# Nanobody substitutions at the surface of NasT

The starting design was a nanobody (VHH) set against a helical face of the response regulator NasT from Alphaproteobacteria. All structures and outcomes here were computed, and none was tested experimentally.

Target: MALRILVAEHDHVTACDLCDTVAEAGYEVEGPHDGITTTIEACQSLRPDLVILDIALSDGMGHELAQRLLDDNVPVILHSERDAVPDVAARFPRATTLAKPCPPADLLGAVSRVLMPA

Starting nanobody: QVQLVESGGGLVQPGGSLRLSCAASGRGGSLSSFSFMAWFRQAPGQGLEAVATISGRKGRTYYADSVKGRFTISRDNSKNTLYLQMNSLRAEDTAVYYCAAKQSLYGDLDYWGQGTLVTVSS

Predicted complex (target, then binder):
Amino acid sequence: MALRILVAEHDHVTACDLCDTVAEAGYEVEGPHDGITTTIEACQSLRPDLVILDIALSDGMGHELAQRLLDDNVPVILHSERDAVPDVAARFPRATTLAKPCPPADLLGAVSRVLMPA
Amino acid sequence: QVQLVESGGGLVQPGGSLRLSCAASGRGGSLSSFSFMAWFRQAPGQGLEAVATISGRKGRTYYADSVKGRFTISRDNSKNTLYLQMNSLRAEDTAVYYCAAKQSLYGDLDYWGQGTLVTVSS
């Protein structure tokens, strides 16, 4: 069974690039989603193994969604504007934070590290 | 040097159908070289709206909620052409439709067509 990665990203072009990157690496993709409501519904329907989350979601609920996922022990990669990365990483130390734009190799490296069992 | 040329727009009655085409040409203009292609539209007095997109080697698609179930994006690499099949057209679909594409992952949309007008009116 392929591991499932959910993508939540407000910018549609970026969202498609993220989905394509992880799909071409062999992961099953859920999304893209652009807000907390559709993301939560998707997680409840079928729990993902990892969420790639844009902290700046269209509905402004990215921080709330990140906290909810981490509290549920869902692994999270935060995809954040470069100048916001220090603040986002400090606020969510249990998540991995990557700066936009993230080259495909860096994204897939982070995905692999987060999904790798100890 | 990449050129995108839309065609297939016109006047159609509500409930009717149209198929838009976007022919790509020029050096580097093979459809397989684009990481992302899309149809955008702009109604009078409004901003651009992304209508449908197709991306990646697997051809993943996205549709705006307003057109989901009625519009279909597709591409034919042998004809180097992107299509938008529009069914069950409504007056609110009246707009200029633009084809757009990019080659770089995580880059900006580099190439735009001139647009083709679709008018849905009884």

Numbering is sequential along each chain and follows no antibody scheme. In CDR2, S55, G56 and R60 converged on target D20, the R57 backbone hydrogen-bonded to target E24, and T53 and Y62 lay against target H12. F36 in CDR1 covered target V13 and C16. In CDR3, K102 formed a salt bridge with target D17, while L105 and Y106 spanned target D17 and P104.

1. With S30P, K58G and L105P, the modelled interface improved, and this mutant became the running best. Position 30 had no lasting target contact, and 58 only grazed the surface before and after. Proline gave up most of the leucine's packing against target D17 and P104, while binder R57 gained a salt bridge to target E24. That bridge or a stiffer CDR3 may have helped.

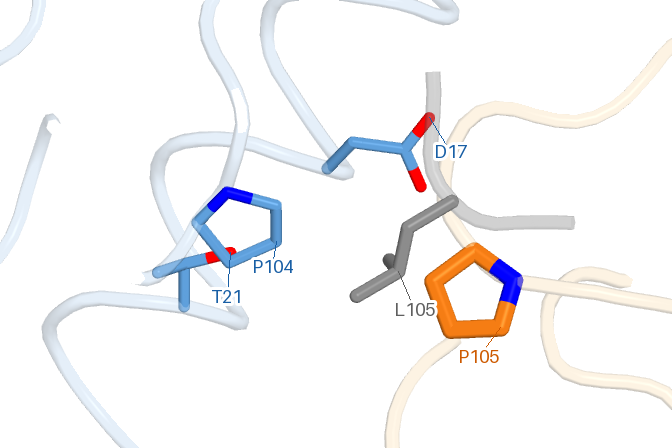
L105P beside target D17, T21 and P104, with the old side chain gray, the new one orange and target residues blue. In every panel, a dashed line is a polar contact in that particular model; the discussion ignores those that don't recur across predictions.

2. G58K, R60F and P105L were predicted to destabilize the complex greatly. K58 gained a backbone hydrogen bond to target D20, while F60 traded the arginine's salt bridge with D20 for packing that reached target A23. L105 only brushed target D17, which lost its salt bridge to binder K102 and a backbone hydrogen bond from binder Y106.

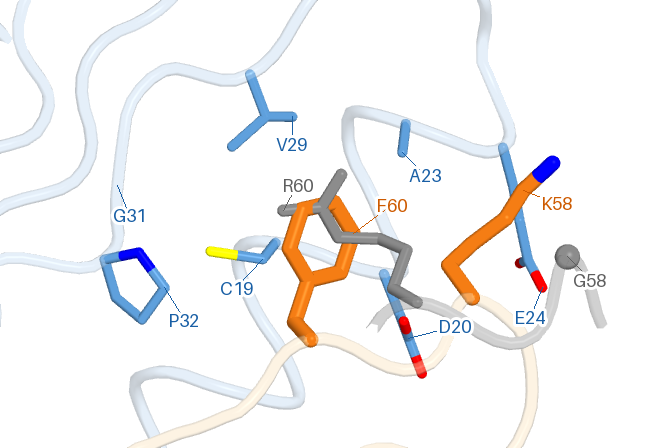
R60F and G58K near target C19, D20, A23, E24 and V29.

3. The mutant carrying G28T, K102F and Y106K was predicted to bind more weakly. F102 still touched target V13 but could not pair with target D17. K106 lay against target P101, without the tyrosine's hydrogen bonds to target D17 and T21. The pose shifted, plausibly because these polar anchors were gone. Position 28 stayed off the interface.

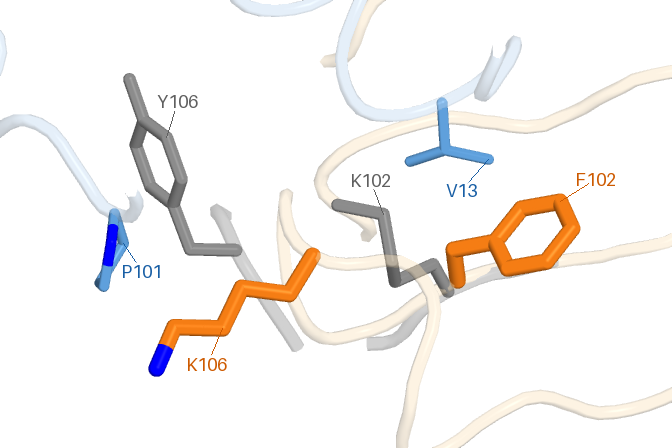
Y106K and K102F with target V13 and P101, the old binder laid onto the new pose.

4. After G56Y, K102Y and P105R, the modelled interface deteriorated sharply, and the binder could not be placed reliably. G56 had offered its backbone to target D20, perhaps with little room for a ring, and tyrosine at 102 could not supply the charge that had paired with target D17.

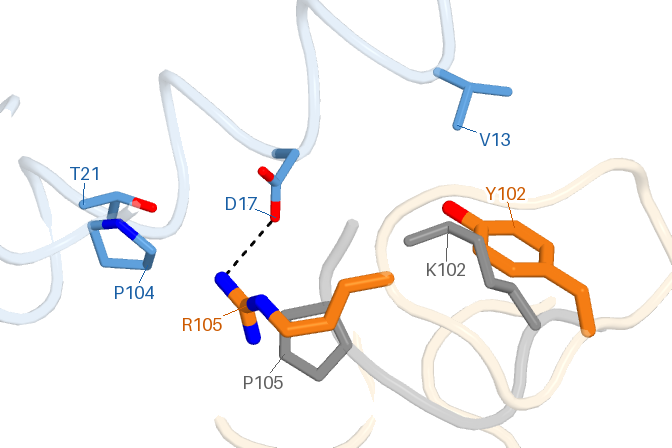
P105R and K102Y near target V13, D17, T21 and P104.

5. S55F, G56M and Y62P were predicted to weaken binding severely, leaving no dependable pose. The original residues had hydrogen-bonded to target D20 (S55 and G56) and covered target H12 and P32 (Y62). Added bulk probably crowded the turn, and proline may have distorted the following strand.

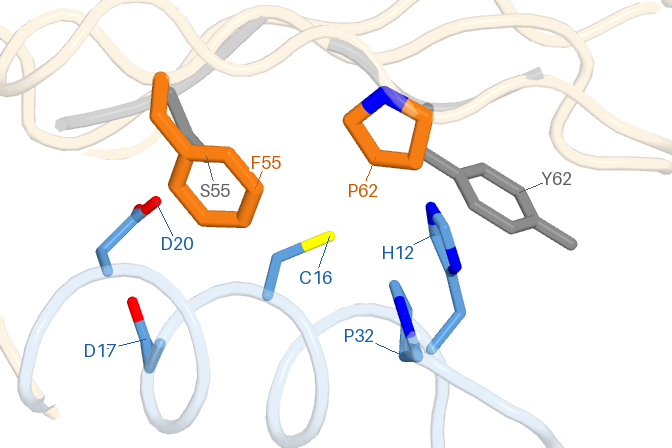
S55F and Y62P laid onto the earlier pose, with target H12, C16, D20 and P32.

6. With G58K and R60F alone, the modelled interface deteriorated. K58 lay along target D20, A23 and E24, and F60 covered target C19, A23 and V29, but the salt bridge to target D20 disappeared, as did the hydrogen bond from binder G56. The setback was smaller than in mutant 2, which differed only by P105L, suggesting that proline suited position 105 better.

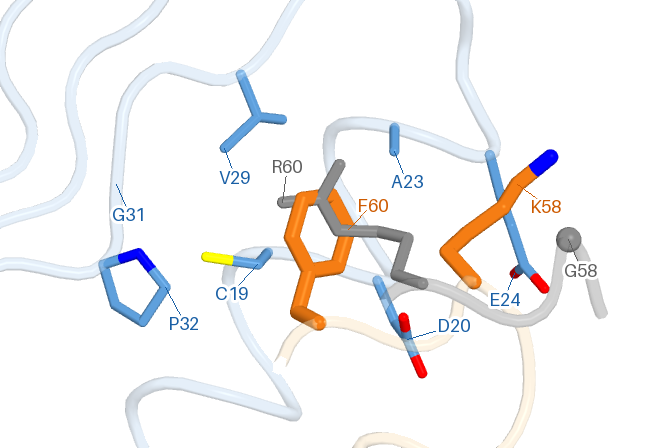
R60F and G58K against target C19, D20, A23, E24 and V29.

7. S35N and F36L were predicted to destabilize the complex. Position 35 remained marginal, and leucine kept the phenylalanine's contacts with target V13 and C16. The cost seemed to lie elsewhere: binder G56 and R57 lost their backbone hydrogen bonds to target D20 and E24, and binder D65 approached the similarly charged target D34.

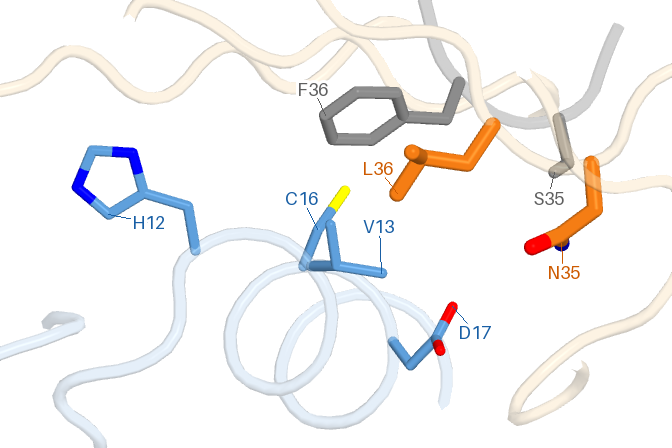
F36L and S35N beside target H12, V13, C16 and D17.

8. The S55N, G56N mutant was predicted to bind far more weakly. Both positions lost their hydrogen bonds to target D20: N55 merely rested against it, N56 had no lasting partner, and the pose shifted. Polarity alone appeared insufficient in a turn that probably needed small residues.

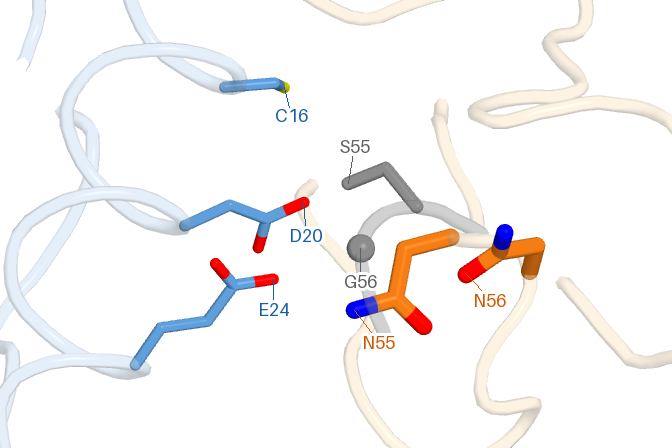
S55N and G56N near target C16, D20 and E24.

9. S55R, Y62M and Y106K made the modelled interface deteriorate badly, and no trustworthy pose emerged. Together they removed the hydroxyl bonded to target D20, the ring against target H12 and P32, and the ring spanning target D17, T21 and P104. Their individual costs could not be separated.

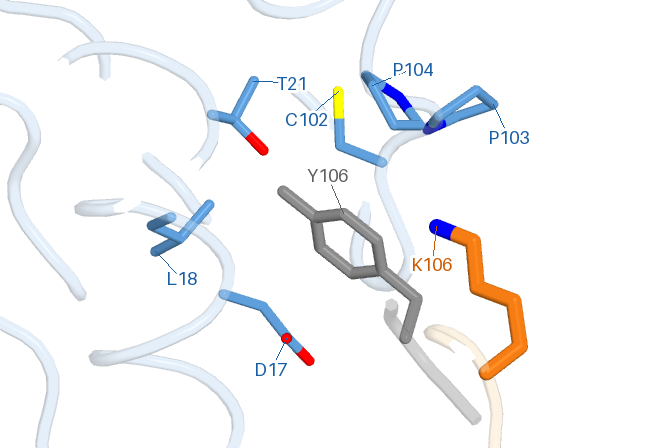
Y106K laid onto the earlier pose, with target D17, T21 and P104.

10. F36L, Q103P and D108I were predicted to destabilize the complex strongly, and the binder's placement became uncertain. Only F36 had made lasting contacts, with target V13 and C16, so the contacts explained little. The other substitutions may have changed the shape of CDR3.

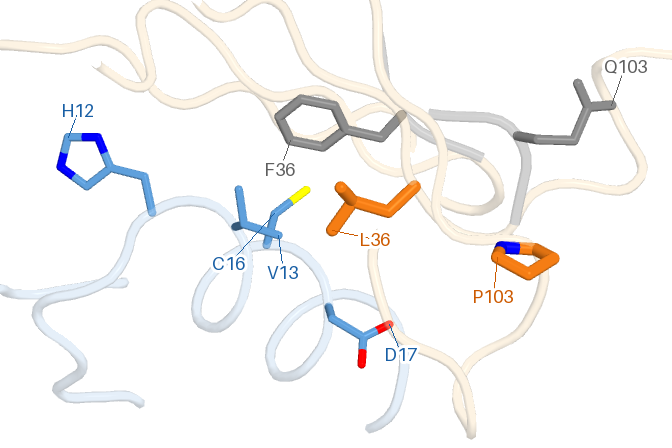
F36L and Q103P near target H12, V13, C16 and D17.

11. The mutant combining F36L, G58K and R60F was predicted to bind more tightly and became the running best. L36 kept target V13 but released target C16, which binder S55 now touched. The backbones of binder G56, R57 and K58 all hydrogen-bonded to target D20, while F60 covered target C19, A23 and V29. Binder Y106 lay along the target's P101–P104 loop. Only F36L distinguished this from mutant 6, so leucine helped in this setting, perhaps by letting CDR2 settle around the carboxylate and compensate for the missing salt bridge.

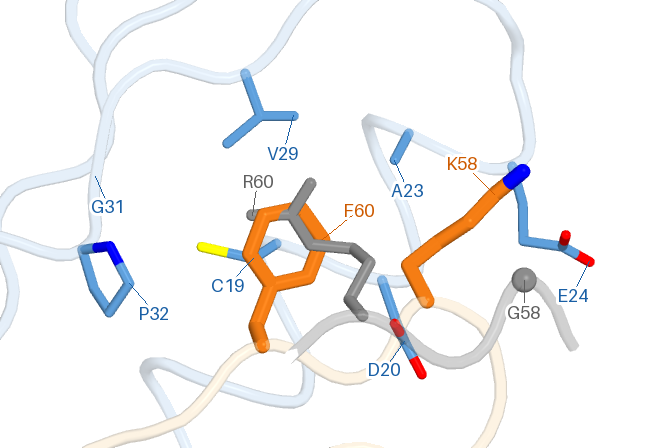
R60F and G58K with target C19, D20, A23, E24 and V29.

12. With K58L, F60R and Y106L, the modelled interface deteriorated greatly. R60 recovered the salt bridge to target D20 but left target A23 and V29, and L58 lacked the lysine's backbone bond to D20. L106 moved toward target D17 and L18, losing the hydrogen bond to the target's C102 backbone. Binder A50 and T53 also lost interactions with target H12, suggesting a poorer overall fit.

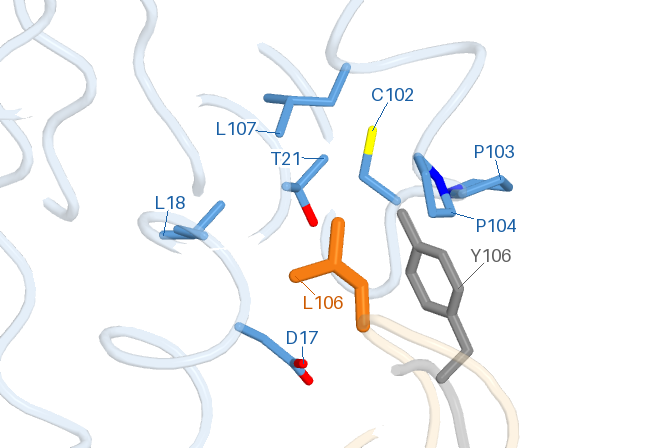
Y106L among target D17, L18, C102, P104 and L107.

13. G56T, F60R and Y106F were predicted to weaken binding. R60 again paired with target D20, but binder positions 56 and 57 lost their backbone bonds to it. F106 packed toward target L18, H79 and L107 and no longer hydrogen-bonded to target C102. The restored salt bridge apparently could not offset these changes.

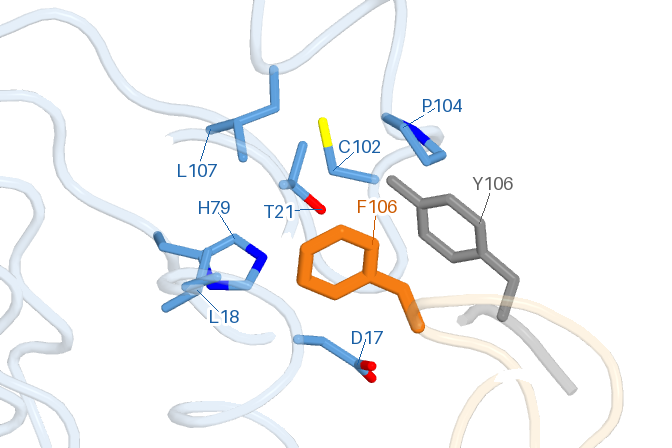
Y106F among target D17, L18, H79, C102, P104 and L107.

14. F60I and Y62N were predicted to destabilize the complex severely, with no reliable pose remaining. F60 had covered target C19, A23 and V29. Y62 had lain against target H12, A15 and P32 while hydrogen-bonding to the backbone of target E9 and H10. The shorter replacements probably could not span these surfaces.

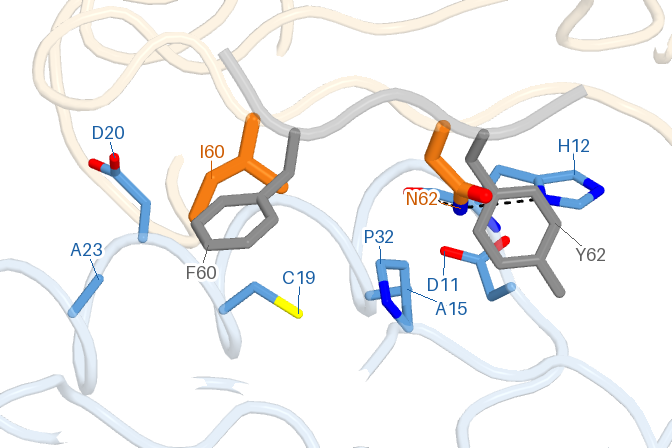
Y62N and F60I near target H12, A15, C19, A23 and P32.

15. The L36Y, R57N mutant was predicted to bind much more weakly and had no well-defined placement. Tyrosine may have been too large or polar beside target V13. Asparagine also removed a long, positive side chain that had lain along acidic target D20 and E24.

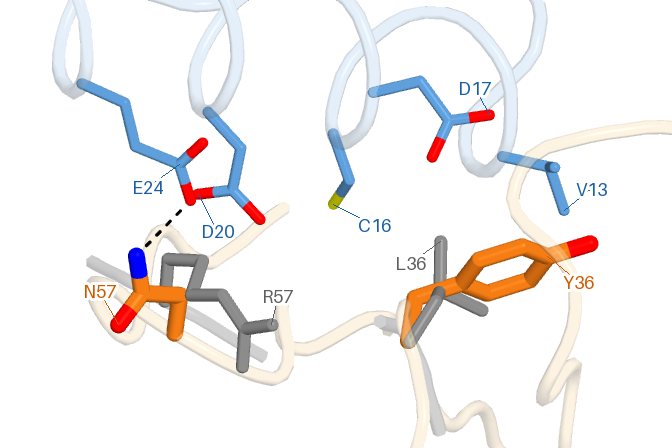
R57N and L36Y with target V13, C16, D20 and E24.

16. P30S and S35N improved the modelled interface, and both were carried into the running best. Position 30 remained out of contact and N35 only skimmed target D20, so direct contacts did not explain the gain. Elsewhere, binder P105 met target P104 and binder L109 met target V13, consistent with a subtle adjustment of the loops.

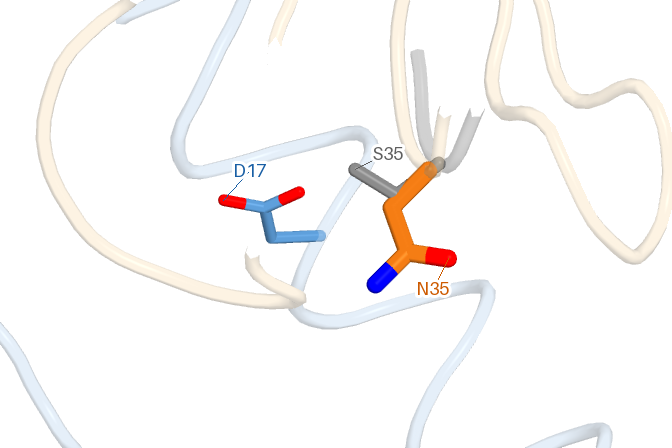
S35N beside target D17.

17. With N35K, S55V and K58M, the modelled interface deteriorated steeply. K35 formed salt bridges with target D20 and E24, but V55 lacked the serine's hydroxyl and M58 came away from the target. The backbone bonds from binder positions 56 to 58 to target D20 all vanished, a loss that probably outweighed the new charge pairs.

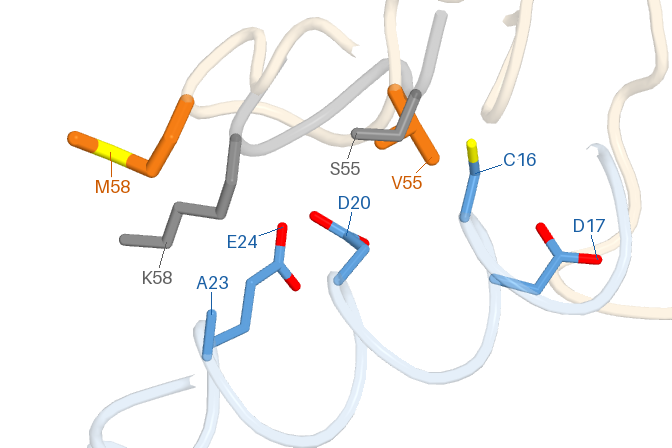
S55V and K58M near target C16, D20, A23 and E24.

The best design overall was mutant 16, which was predicted to bind far more tightly than the start, with a confidently modelled interface. Its net substitutions were S35N, F36L, R60F and L105P.

Final nanobody: QVQLVESGGGLVQPGGSLRLSCAASGRGGSLSSFNLMAWFRQAPGQGLEAVATISGRKGFTYYADSVKGRFTISRDNSKNTLYLQMNSLRAEDTAVYYCAAKQSPYGDLDYWGQGTLVTVSS

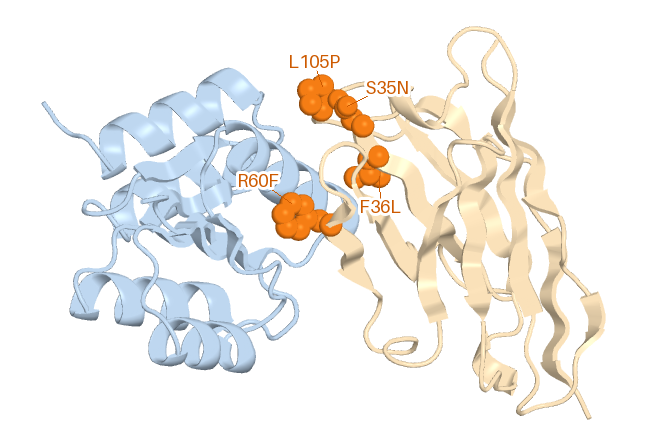
The final complex, with the target pale blue, the binder pale orange and side chains that differ from the start as orange spheres.

The predictions favored a binder that cupped target D20 with a serine hydroxyl at 55, a glycine at 56 and the backbone of 56 to 58, with R57 and K58 lying toward target E24. They favored aromatic rings nearby: F60 over target C19, A23 and V29, and Y62 against target H12 and P32. F60 and K58 paid off only alongside the smaller L36 against target V13. In CDR3, the preferred set was a positive K102 for target D17, proline at 105 and tyrosine at 106 along the target's proline-rich loop. Although mostly from combined substitutions, the predictions argued against enlarging 55 or 56, replacing either interface tyrosine, neutralizing 102, or gaining a salt bridge at the expense of the hydrogen bonds around target D20.